# A nanobody against a bacterial universal stress protein

The target is a bacterial universal stress protein: MKILFCTGGSEKSENAIRAGTSLATKLGAEATVLSVGPPHDMINKLLGAEFRMSEVTIDTDRAVIKNTSKYAESGAKILKKAGINVIAKTARGEIADEILREAESGNYDFIVVSAKGKPGDRRLLGSNTRKVLAKAKIPVYVV

The starting nanobody, numbered sequentially along its chain: EVQLVESGGGLVQAGGSLRLSCVASGITLSDNPNAWYRQPPGNERDWVATIYKGRIKYADSVKGRFTVSRDNAKNTLYLQMNSLEPEDTATYYCWDANNFIWGQGTLVTVSS

This is the structural model for those sequences.
Amino acid sequence: MKILFCTGGSEKSENAIRAGTSLATKLGAEATVLSVGPPHDMINKLLGAEFRMSEVTIDTDRAVIKNTSKYAESGAKILKKAGINVIAKTARGEIADEILREAESGNYDFIVVSAKGKPGDRRLLGSNTRKVLAKAKIPVYVV
Amino acid sequence: EVQLVESGGGLVQAGGSLRLSCVASGITLSDNPNAWYRQPPGNERDWVATIYKGRIKYADSVKGRFTVSRDNAKNTLYLQMNSLEPEDTATYYCWDANNFIWGQGTLVTVSS
């Protein structure tokens, strides 16, 4: 049995991993922790027009790649401490799309996601969780 | 853990002033590009200003009225907003580029 966990590095996403640890242990499951970083063009857009034409964009892109990897490893460490066989993976793109792509290309039995969205989102479910729930072809455990 | 927390929003009359704060934990703000964005009700997030090292850039709509500053000892980014107009009504967010993280936002309402 194989479980897909997702993290953006937030306390809430890591709490979702902790909540799913008991389930993974009871099932004797192995796991993957996926972290999805923003695409390059989104970083460029968000820096603002006057910064887009500078080395700042390149340095920021490299930092985002490094930090995305760090988030996946941090989430994997939670599961490793619980004795679960786990790997860390990264992807770049739209968060829900990359989660769904990994779920379809891998041999997973279900996905664990956080109910809560990014900071400042007041809806009951985050937009990425809603999109995953709408399109996933395997069971989704919402924490 | 990396976190940004905005504060200082509220209700203010046109012509008034507010100072917003963004406190960072788990990162050092002075090492990264940081920005203020705002989201008016029912609209997309708009860029307000970006700071990186000694360079600060502002959107044309806020130049001369808004000032960004950073207190490195407190690891805090500030937005001083003067001569506020009803069009400045929005949720204001701080953003760190290198960690690609947003704060939760703080609501500013400017009444006529």

All structures and binding outcomes here are computer predictions, not measurements.

## CDR1 and CDR3 against the target's helices

The first mutant has aspartate in place of Asn32, threonine in place of Pro33 and tryptophan in place of Ala97. Asn32 makes no lasting contact, Pro33 rests on target Leu47 and Val56, and Ala97 only grazes target Leu47, Thr60 and Val64. Predicted binding is stronger, and this becomes the running best.

In a shifted pose, Trp97 covers target Met42, Ile43, Leu46, Leu47 and Thr60, while Thr33 hydrogen-bonds to Thr60. Filling hydrophobic space that alanine leaves empty plausibly helps, though the three substitutions cannot be separated.

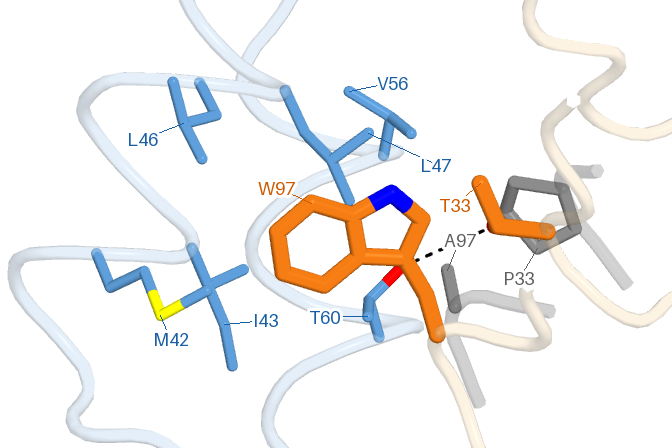
Tryptophan in place of Ala97 and threonine in place of Pro33 (old side chains gray, new orange), with target Met42, Ile43, Leu46, Leu47 and Thr60 in blue. Throughout, dashed lines are the polar contacts of just the one model drawn; the text counts only contacts that most of the models share.

Next come valine in place of Thr33, leucine in place of Tyr52 and methionine in place of Phe100. Thr33 and Tyr52 hydrogen-bond to target Thr60 and Asp59 respectively, and Phe100 sits among target Gly37, Pro38, Val64, Asn67, Thr68 and Tyr71. Predicted affinity falls sharply. The nanobody docks differently, with Met100 against target Pro38, Met42 and Ile95. Neither valine nor leucine can replace a hydroxyl's hydrogen bond, which may undermine the earlier pose.

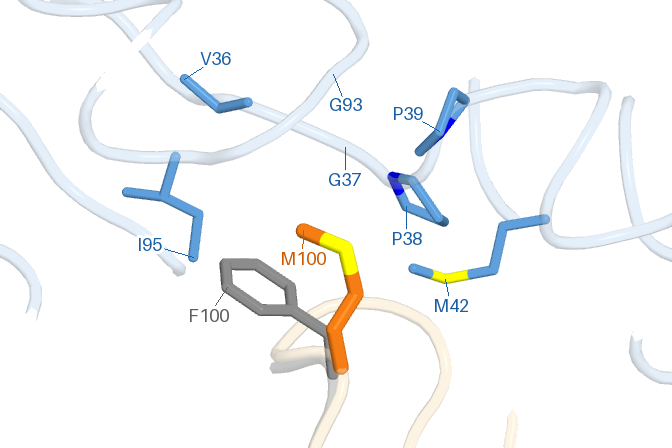
Methionine in place of Phe100, with the old binder laid onto the new pose, near target Pro38, Met42 and Ile95.

## CDR2 and neighbouring CDR1

This mutant carries tryptophan in place of Tyr52, arginine in place of Lys53 and tyrosine in place of Lys57. On the target, Tyr52 lies along Phe51, Met53, Glu55 and Val56, Lys53 pairs with Glu55 and Asp59, and Lys57 touches Glu50 and Phe51. The modelled interface deteriorates badly. Trp52 and Arg53 still engage target Asp59, but the pose slips and binder Thr33 loses its hydrogen bond, perhaps to accommodate the added bulk.

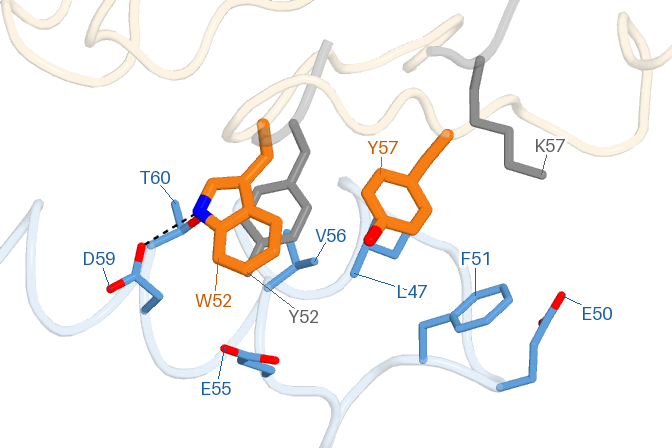
Tryptophan in place of Tyr52 and tyrosine in place of Lys57, with target Phe51, Glu55, Val56 and Asp59.

Arginine in place of Tyr52 is then combined with methionine in place of Arg55 and leucine in place of Ile56. Tyr52 and Arg55 both lean on target Phe51 and Met53, while Ile56 just brushes Phe51. Predicted binding is much weaker. No reliable pose emerges, so blaming the loss of the tyrosine ring is only a guess.

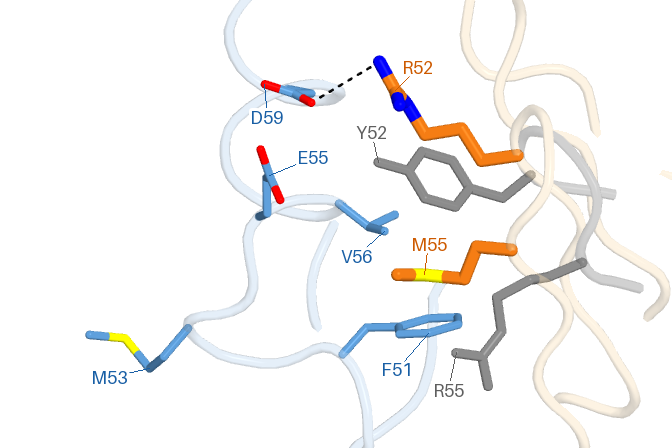
Arginine in place of Tyr52 and methionine in place of Arg55, with target Phe51, Met53 and Asp59.

A single CDR1 substitution puts threonine in place of Asp31, which has no persistent target contact. The mutant underperforms severely in silico, and its placement is uncertain. The contacts do not explain this, although the aspartate might support the loop's shape.

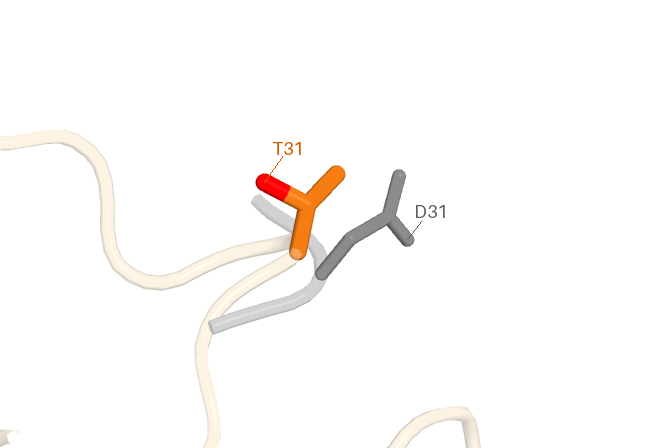
Threonine in place of Asp31, with no target residue near enough to draw.

Back in CDR2, phenylalanine goes in place of Thr50 and leucine in place of Arg55. Both old residues touch target Phe51, and the arginine also reaches target Met53. Predicted affinity rises, and both substitutions are carried forward.

Phe50 lies against target Leu47 and Val56, Leu55 meets target Phe51 and Val56, and framework Trp47 picks up target Leu46. This surface is nonpolar, so the pair probably complements it better than a hydroxyl and a charged guanidinium do.

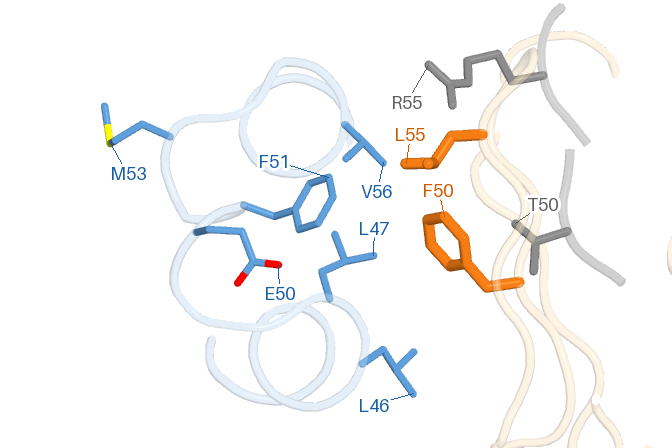
Phenylalanine in place of Thr50 and leucine in place of Arg55, with target Leu46, Leu47, Phe51 and Val56.

## The patches around target Leu47 and Asn67

The next mutant has isoleucine in place of Phe50, glutamine in place of Asn99 and tyrosine in place of Phe100. Phe50 covers target Leu47 and Val56, Asn99 hydrogen-bonds to target Asn67 and Tyr71, and Phe100 fills the pocket between target Pro38 and Tyr71. There is a large fall in predicted affinity, and no convincing pose. Disturbing two aromatic contacts together may be too much.

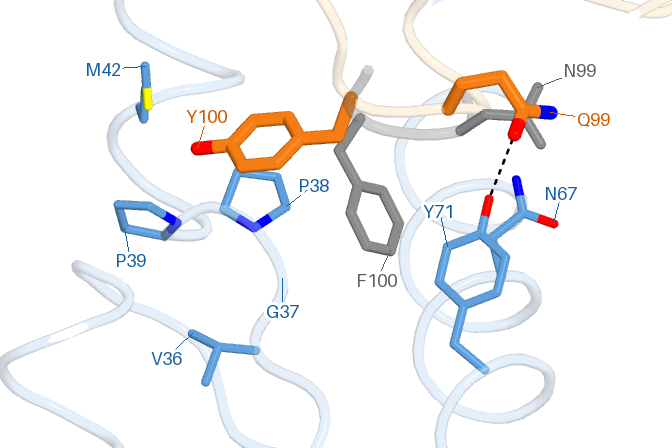
Tyrosine in place of Phe100 and glutamine in place of Asn99, with target Pro38, Asn67 and Tyr71.

Tyrosine in place of Lys57 now appears alone. In the running best, this lysine lies against target Leu47 and hydrogen-bonds to its backbone. Predicted binding is far weaker. The complex is too uncertain to read, but a rigid ring probably cannot reproduce the reach of lysine's flexible chain and amine.

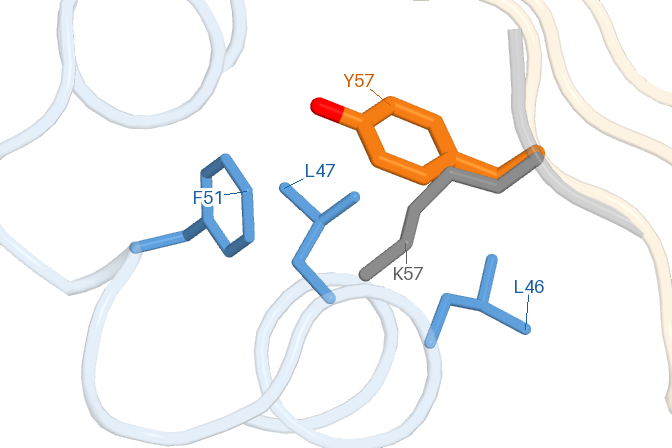
Tyrosine in place of Lys57, laid onto the earlier pose beside target Leu46, Leu47 and Phe51.

Another mutant combines methionine in place of Phe50, glutamate in place of Lys57 and aspartate in place of Asn98. The first two positions contact target Leu47, while Asn98 touches target Ala63 and bonds through its backbone to target Asn67. In silico it underperforms by a wide margin, without settling into a clear pose. Added negative charge may be unwelcome near a site that already carries Glu55 and Asp59.

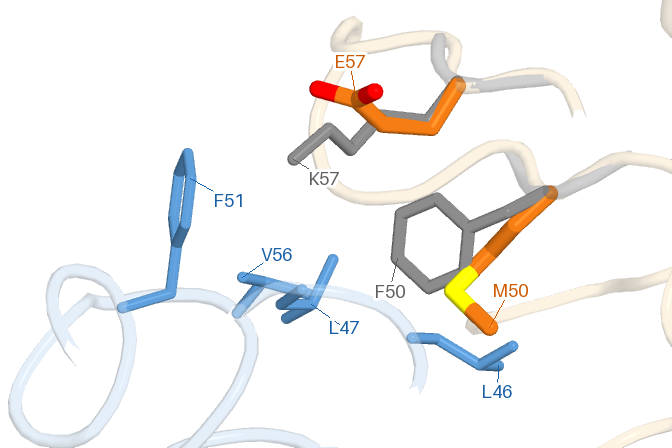
Methionine in place of Phe50 and glutamate in place of Lys57, laid onto the earlier pose beside target Leu47, Phe51 and Val56.

Then come methionine in place of Asn34, threonine in place of Ile56 and arginine in place of Asn99. Only Asn99 consistently touches the target, at Asn67 and Tyr71. The modelled interface improves, and all three join the running best.

Arg99 keeps the backbone hydrogen bond to target Tyr71, but gives up the side-chain bonds and approaches the similarly charged target Lys70. The other two still make no steady contact, so the contacts leave this gain unexplained.

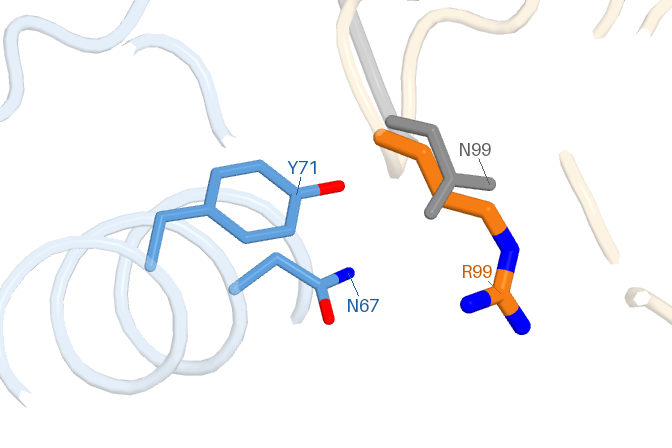
Arginine in place of Asn99, with target Asn67 and Tyr71.

Serine in place of Lys57, serine in place of Asn98 and tyrosine in place of Phe100 follow. Lys57 now bonds to the backbone of target Leu46 and Leu47, Asn98 rests on target Ala63, and Phe100 occupies its pocket. Predicted affinity falls steeply.

Ser57 no longer reaches the target, and Ser98 keeps only its backbone bond. Tyr100 gains a hydrogen bond to target Thr68, which apparently cannot offset those losses or the possible cost of burying a hydroxyl.

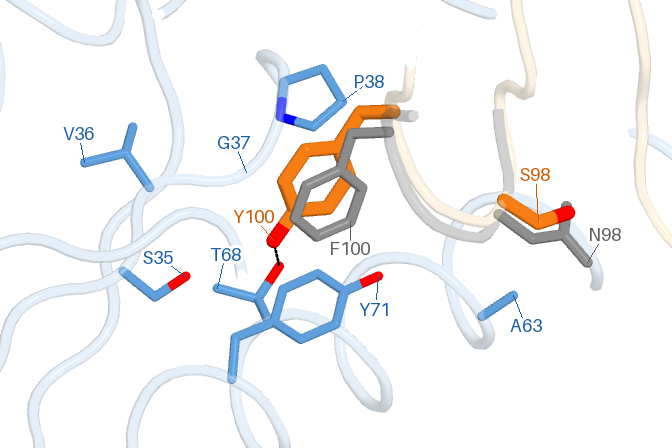
Tyrosine in place of Phe100 and serine in place of Asn98, with target Pro38, Ala63, Thr68 and Tyr71.

## The hydrophobic centre and target Thr60

Phenylalanine goes in place of Trp97, which at this stage covers target Met42, Ile43 and Leu46. The mutant outperforms the running best in silico and replaces it. The smaller ring keeps all three contacts, binder Phe50 now reaches target Leu46, and binder Lys57 trades its bond to Leu47 for contact with target Phe51. Phenylalanine may let the neighbouring side chains fit more closely.

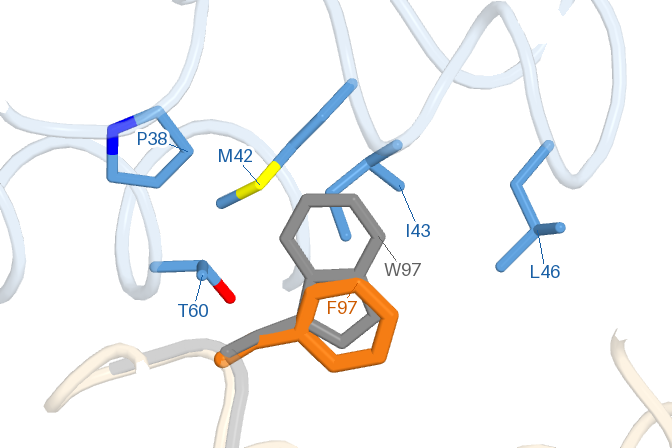
Phenylalanine in place of Trp97, with target Met42, Ile43 and Leu46.

Asparagine in place of Thr33 changes the residue that hydrogen-bonds to target Thr60. The modelled interface deteriorates greatly. Asn33 retains that bond, but the contacts of binder Phe50 with target Leu46 and binder Lys57 with target Phe51 disappear. Threonine's compact shape may matter, although these modest changes hardly account for so large a loss.

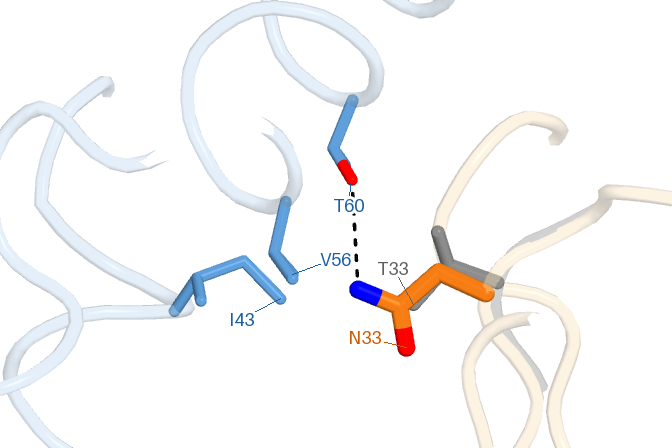
Asparagine in place of Thr33, with target Ile43, Val56 and Thr60.

The next mutant has proline in place of Tyr52, arginine in place of Lys57 and lysine in place of Phe97. On the target, Tyr52 touches Glu55, Val56 and Asp59, Lys57 touches Leu47 and Phe51, and Phe97 covers the Met42 patch. Predicted binding is much weaker. In a different pose, Pro52 loses contact and Lys97 turns to target Asp59 and Thr60. Its new salt bridge seems a poor exchange for the packing of two rings.

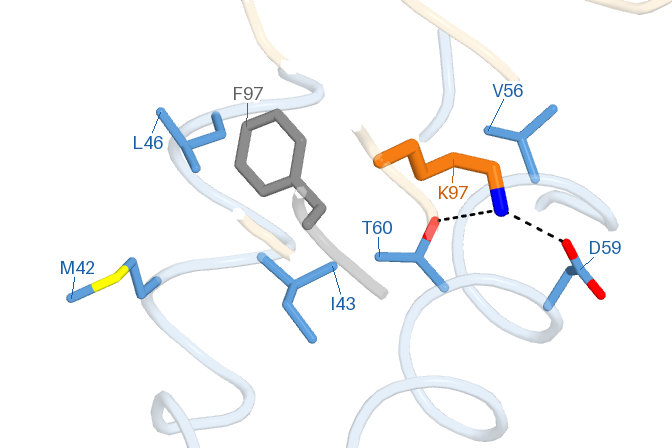
Lysine in place of Phe97, with target Met42, Ile43, Leu46, Asp59 and Thr60.

Methionine in place of Phe50 is paired with valine in place of Phe100. Phe50 spans target Ile43, Leu46, Leu47 and Val56, and Phe100 still fills its pocket. Predicted affinity falls. Met50 keeps only target Leu47, and Val100 only target Pro38 and Val64, suggesting that hydrophobicity is not enough without a ring's breadth.

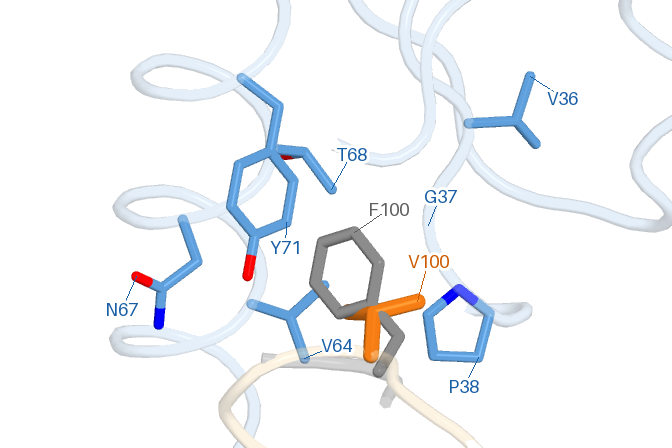
Valine in place of Phe100, with target Pro38, Val64, Asn67 and Tyr71.

## The whole interface

The best design overall is the mutant that introduces Phe97. It also carries Asp32, Thr33, Met34, Phe50, Leu55, Thr56 and Arg99, and its predicted binding is far stronger than the starting nanobody's.

Its sequence: EVQLVESGGGLVQAGGSLRLSCVASGITLSDDTMAWYRQPPGNERDWVAFIYKGLTKYADSVKGRFTVSRDNAKNTLYLQMNSLEPEDTATYYCWDFNRFIWGQGTLVTVSS

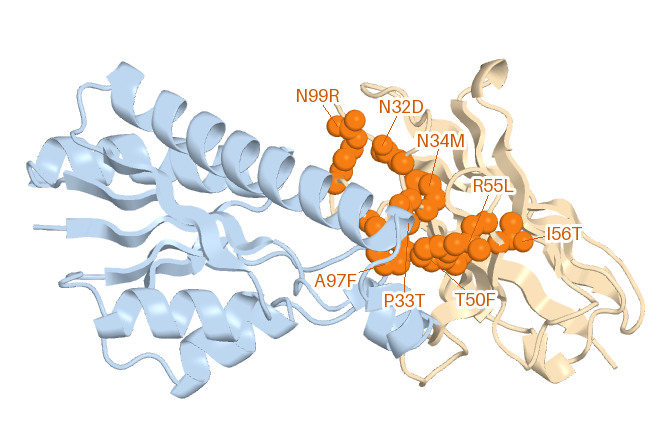
The final complex, with the target pale blue, the binder pale orange and side chains that differ from the start as orange spheres.

The predictions favor three phenylalanines on the binder: Phe97 on target Met42, Ile43 and Leu46, Phe50 extending that cover to Leu47 and Val56, and Phe100 between target Pro38 and Tyr71. Only position 97 is tested alone, and there phenylalanine is preferred to tryptophan.

Around this core, they favor threonine at 33 bonding to target Thr60, Tyr52 and Lys53 facing target Asp59 and Glu55, and a long, flexible lysine at 57 beside target Leu47. Binder Asp31 is also worth keeping, despite its lack of steady contact. Mostly on the evidence of combined substitutions, the predictions argue against replacing the rings with aliphatic or charged side chains, enlarging Tyr52, adding a hydroxyl to Phe100, or putting acidic or very short residues at 57 and 98.